# Reading a minibinder interface against Mlr4654, substitution by substitution

A phenylalanine stands out on one face of the Mlr4654 protein from Hyphomicrobiales. It is the only aromatic residue in a site made of β-strands and loops, where small nonpolar side chains mix with threonines, lysines and glutamates. Here we compare variants of a 94-residue minibinder directed at that site. All structures and effects on binding come from computation, and none has been measured.

Target sequence: MLRLALATLLLATPAHAAEMAFFVKNLRSQAVAVELFSRNRETVWPGGDSVFLIQPGSQKSVPISCNPGESICYGAWVNGNDQINAGVGPDNDQPCDNCCFICVEKTTETIDLVP

Starting binder: GRVHLTDAERAALFDDIEAQAAAQGIDARAFYELPDPNNQVVMAYLESPEEIPVIERVIKETYADHGVPEDLIESLELEYDEADGLLAAPIQLL

The predicted pose of the binder on its target:
């Protein structure tokens, strides 16, 4: 009897990239610039010289591509005045207790930018 | 109007939203929050604001096809960022 049952591979393939979204609410009276920073690699979002710009009292949903499980932190500052900032700061170098999120496929997180 | 979708039902809804939008030539993605996956958002890249009524209809009809009550669907508010061509449609299935 040479018939062997072929075991089916049941493991989910790892996703190289996941899509995640951030819902950014600007509760300040000034426009706020936001960057997202990976803590696991040298990636920033949106990238280049760009920022997510959120008008006063407005909100913006920003989708990103990230690696599952990676830690993503926000830095935010008043547009035109980076001395007024939040999160991990404009240079990703400030301590912040609740500014980092885990990349999970199809999830969204809310960032409230308060005065 | 409280709605509870299983993980499988939510994945099917999200796949259907993306497929129905793609049938209209629109790149759409759906997302849920943790720990409460009843908080959701559909995002779409639009080529022009004239696509807003098209994607709005796709979203509303697809949620209805998946059993979401009309009162929750009618509360859906669209946010459109002209600079990025990005529409967002947050919804709570509570």
């Amino acid at each position: 009897m040479l018939r062997l049952a072929l075991a089916t591979l049941l493991l989910a393939t790892p996703a190289h990239a996941a899509e995640m979204a951030f819902f950014v609410k600007n509760l300040r009276s000034q426009a706020v610039a936001v960057e997202l920073f990976s803590r696991n690699r040298e990636t920033v979002w949106p990238g280049g010289d760009s920022v997510f710009l959120i008008q006063p009292g407005s909100q913006k949903s920003v989708p990103i591509s990230c690696n599952p499980g990676e830690s993503i932190c926000y830095g935010a500052w008043v547009n035109g005045n980076d001395q007024i900032n939040a999160g991990v700061g404009p240079d990703n170098d400030q301590p912040c207790d609740n500014c980092c999120f885990i990349c999970v496929e199809k999830t969204t997180e809310t960032i409230d930018l308060v005065p | 109007g409280r709605v509870h979708l299983t993980d499988a039902e939510r994945a099917a809804l999200f796949d259907d939203i993306e497929a129905q939008a793609a049938a209209q030539g629109i790149d759409a993605r759906a997302f849920y929050e943790l720990p409460d996956p009843n908080n959701q958002v559909v995002m779409a890249y639009l080529e022009s604001p004239e696509e807003i009524p098209v994607i709005e209809r796709v979203i509303k009809e697809t949620y209805a096809d998946h059993g979401v009550p009309e009162d929750l669907i009618e509360s859906l508010e669209l946010e459109y960022d002209e600079a990025d061509g990005l529409l967002a449609a947050p919804i709570q299935l509570l």

In the starting model, the binder's first strand runs alongside the target, with Tyr32 forming backbone hydrogen bonds to target Lys106 and Thr108. Its second strand lies against a patch around target Pro63, while binder Asp81 and Asp84 form salt bridges with target Lys60.

Each variant is built on and compared with the best design so far, called the reference.

## L34P

Q: Binder Leu34, in the loop after the first strand, rests against target Thr107. What does proline do here?

A: Predicted binding is essentially unchanged, and the reference keeps leucine. Proline still touches target Thr107, so the loop seems to tolerate a stiffer backbone, although binder Glu33 ends up near the like-charged target Glu109.

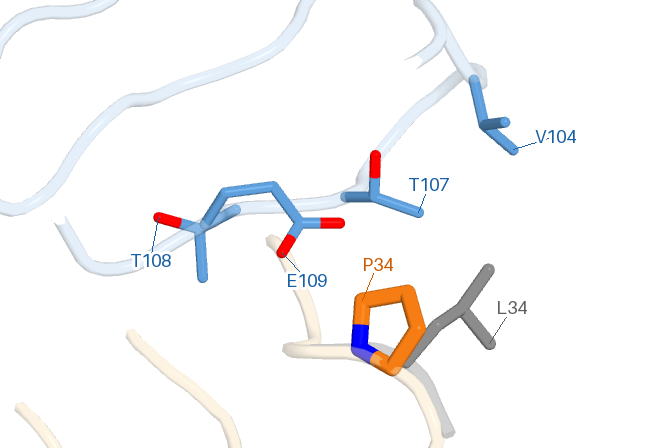
L34P, with the old side chain in gray, the new one in orange, and target Val104, Thr107, Thr108 and Glu109 in blue. Here and below, any dashes link polar atoms that lie close in one sampled model; the discussion ignores those that don't recur across predictions.

## A23R

Q: Ala23, in the binder's first helix, has no stable contact with the target. Does a long, charged arginine change anything?

A: The substitution is predicted to be neutral and is not kept. Arginine finds no partner either, probably because this position is too far from the target.

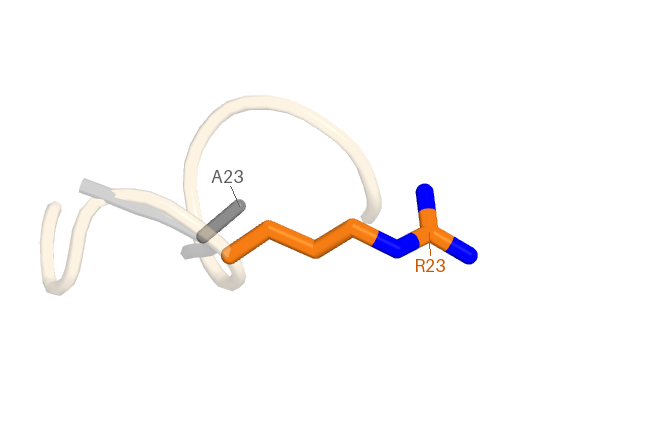
A23R, with no target residue near enough to be drawn.

## Y32K

Q: Besides its backbone hydrogen bonds, binder Tyr32 leans against target Lys106 and Thr107. What happens when lysine replaces it?

A: The modelled interface holds about level, and tyrosine stays. Lysine gives up the side-chain packing but keeps the backbone bonds, suggesting that strand pairing matters more here than the ring.

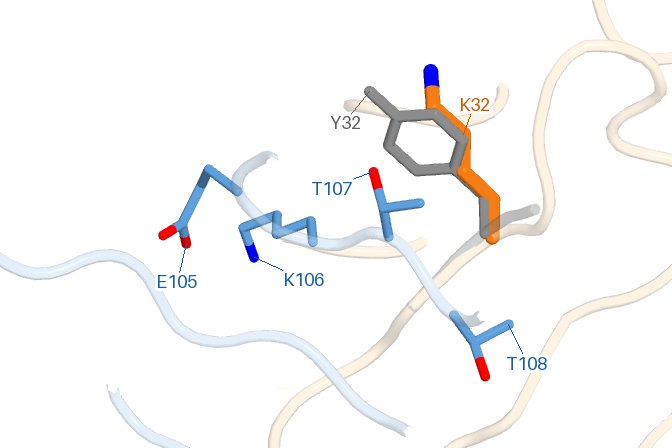
Y32K beside target Glu105, Lys106, Thr107 and Thr108.

## M43L

Q: Met43, on the binder's second strand, touches target Ala21, Ser61 and Pro63. How does leucine compare?

A: Predicted binding is improved, and M43L enters the reference. Leucine retains target Ser61 and Pro63 but leaves Ala21, and binder Tyr45 loses touch with target Pro63. The contacts alone do not explain the gain. Possibly the less flexible leucine pays a smaller price for settling into place.

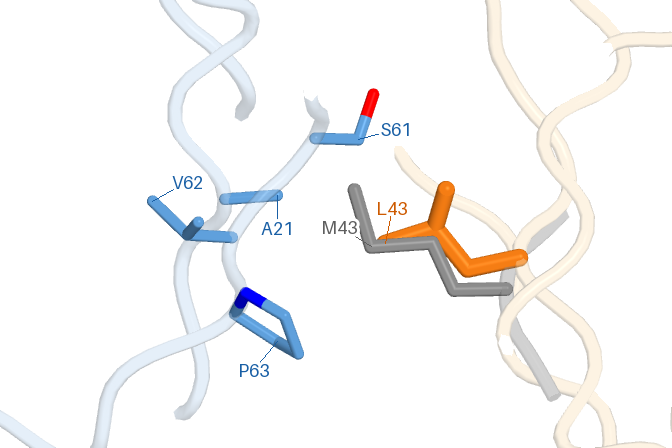
M43L with target Ala21, Ser61, Val62 and Pro63.

## F31W/E79I/D84N

Q: Phe31, on the binder's first strand, nestles among target Glu19, Met20, Ala21, Lys106, Thr107 and Thr108. Binder Glu79, on the third strand, hydrogen-bonds to target Gln59, and Asp84, in the following loop, pairs with target Lys60. What if they become tryptophan, isoleucine and asparagine?

A: The modelled interface deteriorates sharply, and none of the three is kept. Tryptophan reaches target Pro63, while binder Leu43 loses target Ser61 and Pro63. Isoleucine has no lasting contact, and asparagine trades the salt bridge for a hydrogen bond to target Ser58. Crowding by the larger ring and loss of negative charge are both plausible causes, but this variant cannot separate them.

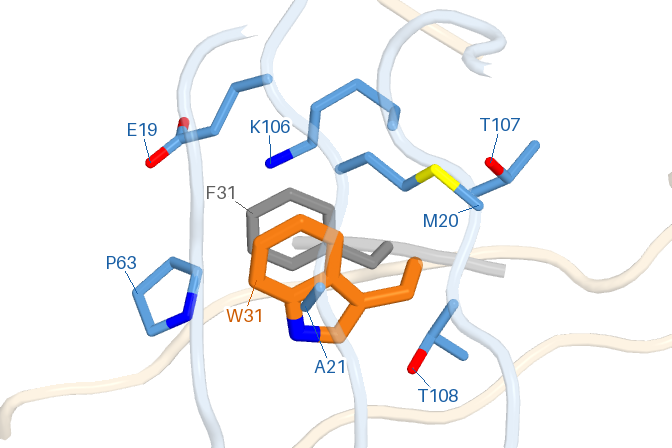
F31W among target Glu19, Met20, Ala21, Pro63 and Lys106 to Thr108.

## F31S

Q: Binder Phe31 bridges two target segments, Glu19 to Ala21 and Lys106 to Thr108. What is the effect of a small, polar serine?

A: Predicted binding is greatly reduced, so phenylalanine remains. The binder can no longer be placed reliably, which leaves its new contacts unknown. Serine presumably cannot fill the space that the ring occupies.

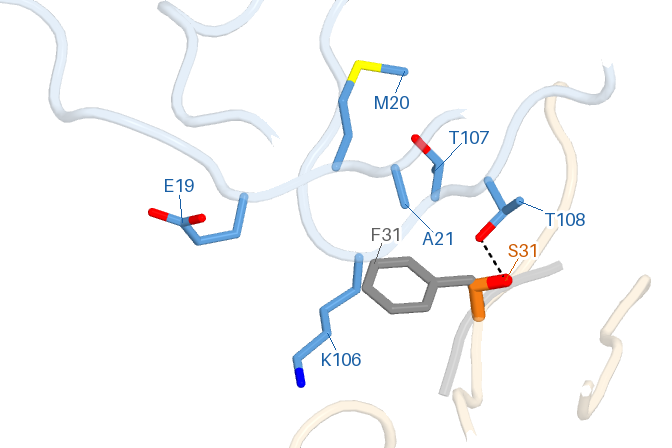
F31S with target Glu19 to Ala21 and Lys106 to Thr108.

## P90H

Q: Pro90, on the binder's fourth strand, makes no persistent contact with the target. How does histidine fare?

A: It is predicted to be beneficial and joins the reference. Binder His90 and Val41 both now meet target Phe23, although binder Phe31 loses target Thr107 and binder Glu79 loses its bond to target Gln59. Covering the target's aromatic ring probably helps. Removing proline may also suit the strand, since it restores a backbone hydrogen-bond donor.

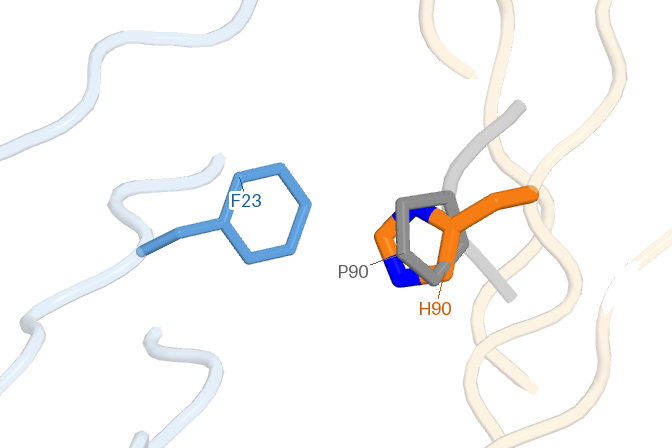
P90H next to target Phe23.

## V41L

Q: Val41, on the binder's second strand, now lies against target Phe23. What comes of lengthening it to leucine?

A: Predicted binding stays about the same, and valine is retained. Leucine touches target Thr108 instead of Phe23, while binder Glu79 regains target Gln59. This looks like an even exchange of contacts.

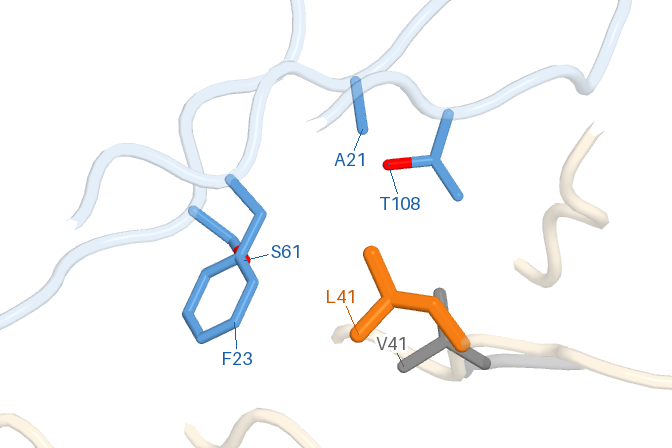
V41L with target Ala21, Phe23, Ser61 and Thr108.

## A83E

Q: Binder Ala83 sits in the loop between the third and fourth strands, without a regular target partner. What does glutamate do there?

A: The modelled interface improves, and A83E is carried forward. Glutamate forms a salt bridge with target Lys60, the likely source of the gain. With binder Asp81 and Asp84 nearby, it extends an acidic patch around that lysine's flexible, positive tip.

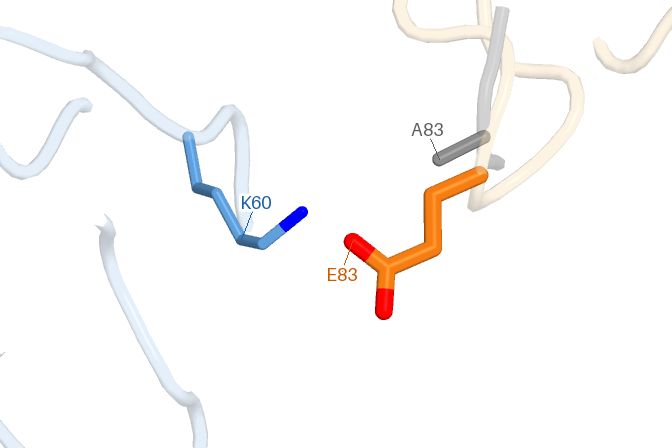
A83E and target Lys60.

## Y32R

Q: Binder Tyr32 still pairs with the backbone of target Lys106 and Thr108, and rests on target Lys106 and Thr107. How does arginine behave in its place?

A: The substitution is predicted to be strongly deleterious and is dropped. No dependable binding arrangement emerges, so there are no contacts to explain it. Positive charge alone is a doubtful cause, because lysine is neutral here in an earlier reference.

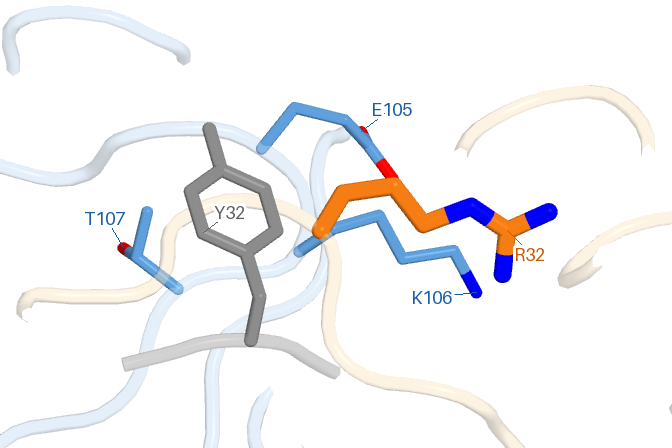
Y32R, laid onto the reference's pose, with target Glu105, Lys106 and Thr107.

## A30Y

Q: Ala30, on the binder's first strand, hydrogen-bonds through its backbone to target Lys106. What follows from a change to tyrosine?

A: Predicted binding is reduced, and alanine stays. Tyrosine only grazes target Lys106, without the hydrogen bond, and binder Leu43 shifts from target Ser61 toward Phe23. The bulky ring may disturb how the strand sits while adding little contact of its own.

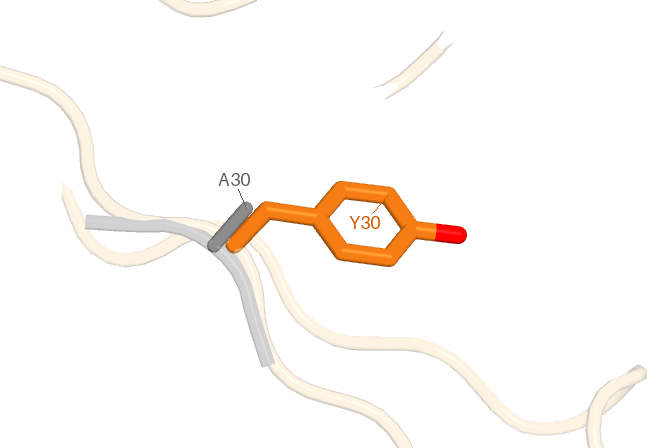
A30Y, with no target residue within drawing distance.

## Y32F

Q: Binder Tyr32 holds its side chain against target Lys106 and Thr107. Does it matter if phenylalanine removes the hydroxyl?

A: The effect is predicted to be neutral, so the reference stands. Both the packing and the backbone bonds persist, implying that the hydroxyl contributes little.

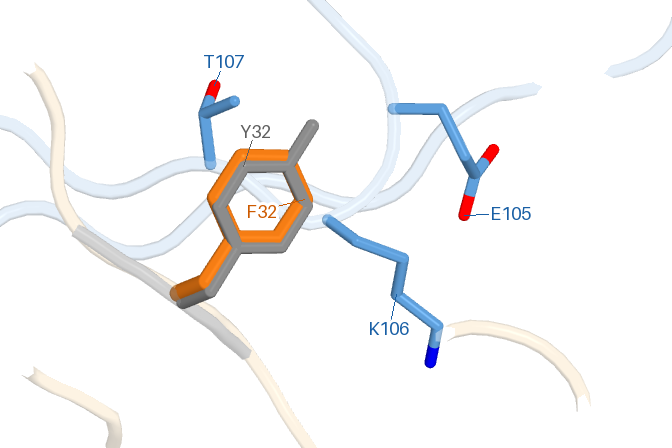
Y32F alongside target Glu105, Lys106 and Thr107.

## F31Y/Y32H/V41A

Q: Binder Phe31 touches target Glu19 to Ala21, Lys106 and Thr108, binder Tyr32 lies along target Lys106 to Thr108, and binder Val41 meets target Phe23. What happens with tyrosine, histidine and alanine, respectively?

A: The modelled interface improves, and all three enter the reference. Tyrosine sits much as phenylalanine does, gaining target Thr107 and losing Glu19. Histidine keeps the backbone bonds without the side-chain packing. Alanine still touches target Phe23, now joined by binder Leu43. Binder Leu34 also reaches target Val104, and binder Glu79 bonds to target Gln59. Smaller side chains may let the surfaces settle together, but this variant credits no single substitution.

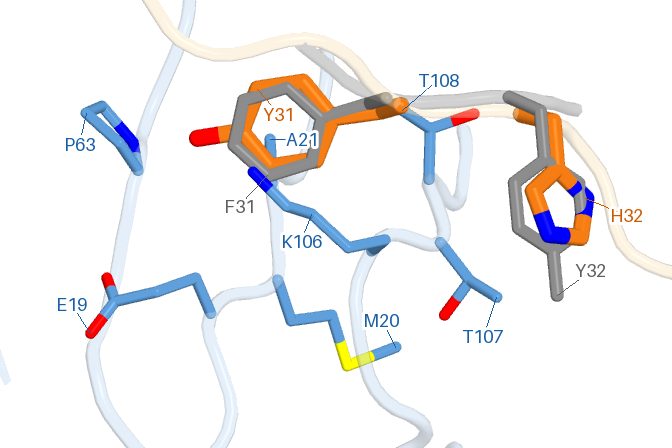
F31Y and Y32H with target Glu19 to Ala21, Pro63 and Lys106 to Thr108.

## L34Q

Q: Binder Leu34 now contacts target Val104 and Thr107 from its loop. How does polar glutamine compare?

A: There is no clear change in predicted binding, and leucine is kept. Glutamine touches the same residues, so this position apparently does not require a hydrophobic side chain.

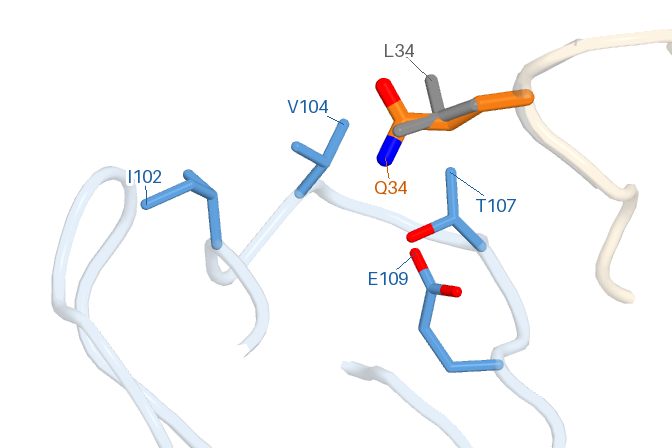
L34Q near target Ile102, Val104, Thr107 and Glu109.

## Y31V

Q: Binder Tyr31 spans from target Met20 and Ala21 to target Lys106, Thr107 and Thr108. What about valine, a hydrophobic residue common in strands?

A: Predicted binding falls steeply, and tyrosine stays. Valine keeps target Lys106 to Thr108 but misses Met20 and Ala21, and the salt bridge from binder Glu83 to target Lys60 disappears. Taken with the serine result, this suggests that the position needs the reach of a ring.

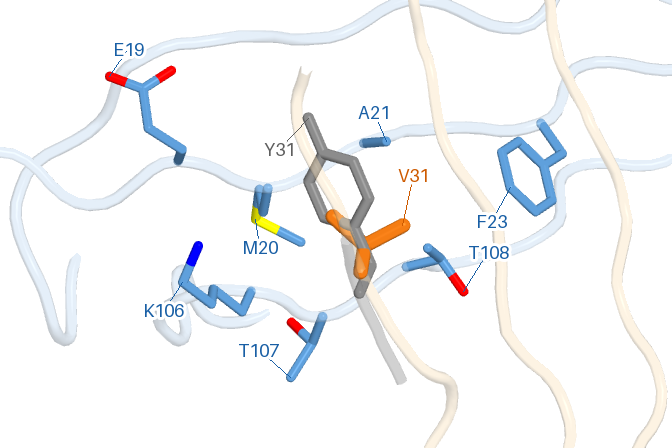
Y31V with target Glu19 to Ala21, Phe23 and Lys106 to Thr108.

## Y31F

Q: Binder Tyr31 touches both of those target segments. What does a return to phenylalanine do, with binder His32 and Ala41 in place?

A: The reversal is predicted to be neutral, and the reference keeps tyrosine. Phenylalanine makes the same contacts and adds target Glu19. The triple variant's gain therefore probably comes from Y32H, V41A or both.

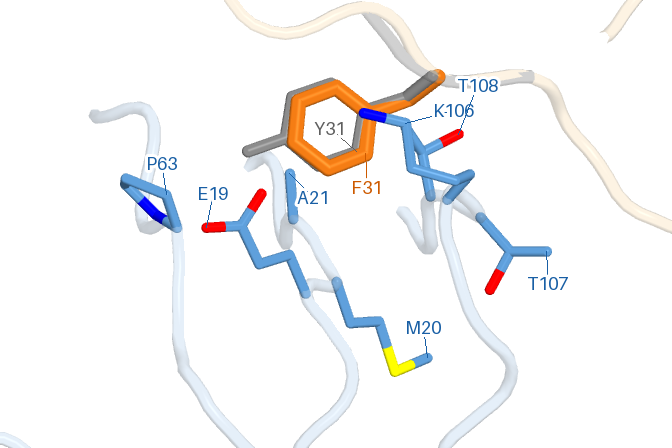
Y31F amid target Glu19 to Ala21, Pro63 and Lys106 to Thr108.

## E83D

Q: Binder Glu83 forms a salt bridge from its loop to target Lys60. What changes with the shorter aspartate?

A: Predicted binding is about unchanged, and glutamate remains. Aspartate makes no consistent target contact, which qualifies the earlier reading of A83E: negative charge near the lysine may matter more than that particular salt bridge.

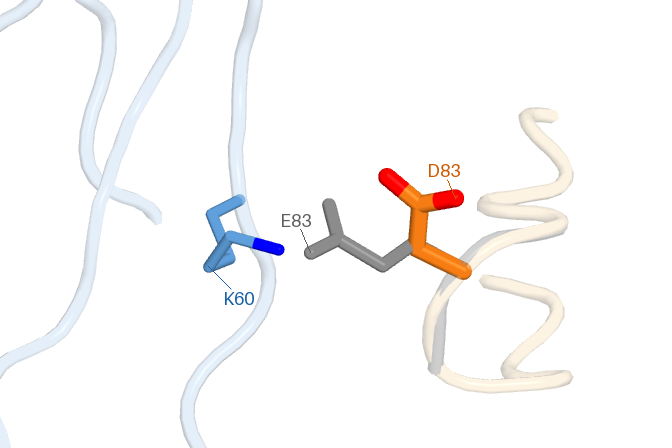
E83D with target Lys60.

## R29E

Q: Arg29, on the binder's first strand, forms a salt bridge with target Glu19. What happens when glutamate reverses its charge?

A: The modelled interface is neither clearly better nor worse, so arginine stays. Glutamate touches target Glu19 and pairs with target Lys106, but also approaches the negative target Glu105. With both charges nearby, gains and losses plausibly cancel.

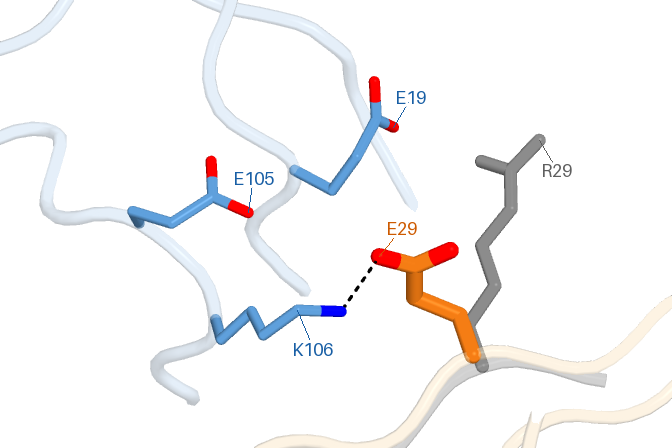
R29E with target Glu19, Glu105 and Lys106.

## The final design: F31Y/Y32H/V41A/M43L/A83E/P90H

The best design overall is the F31Y/Y32H/V41A variant, which also carries M43L, P90H and A83E. Its predicted binding is far better than that of the starting binder, and its interface is modelled with confidence.

Final binder: GRVHLTDAERAALFDDIEAQAAAQGIDARAYHELPDPNNQAVLAYLESPEEIPVIERVIKETYADHGVPEDLIESLELEYDEEDGLLAAHIQLL

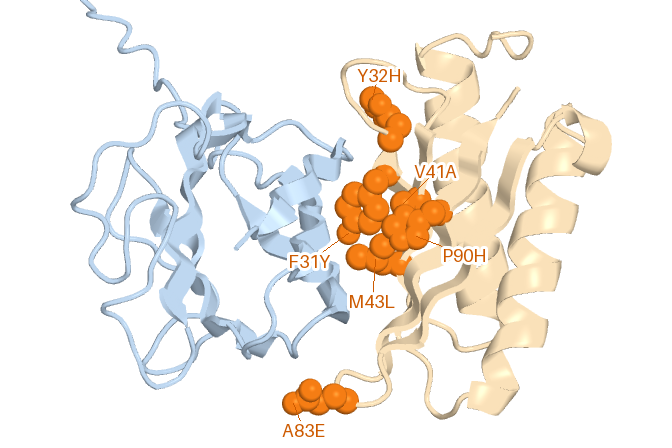
The whole final complex, with the target in pale blue, the binder in pale orange, and side chains that differ from the start as orange spheres.

## What this target wants from a binder

The predictions favor a strand paired with the backbone of target Lys106 and Thr108, anchored by phenylalanine or tyrosine at binder position 31 reaching across to target Met20 and Ala21. Binder position 32 supplies the backbone bonds and accepts tyrosine, phenylalanine, histidine or lysine in the settings tested.

Beside that anchor, they favor binder Leu43 against target Ser61 and Pro63, with binder His90 and a compact nonpolar residue at position 41 covering target Phe23. Acidic side chains at binder positions 81, 83 and 84 complement target Lys60, while binder positions 23, 29 and 34 appear permissive.

On the binder, the predictions argue against small side chains at position 31, arginine at 32 and tyrosine at 30. They also disfavor tryptophan at 31 combined with removal of the acids at 79 and 84.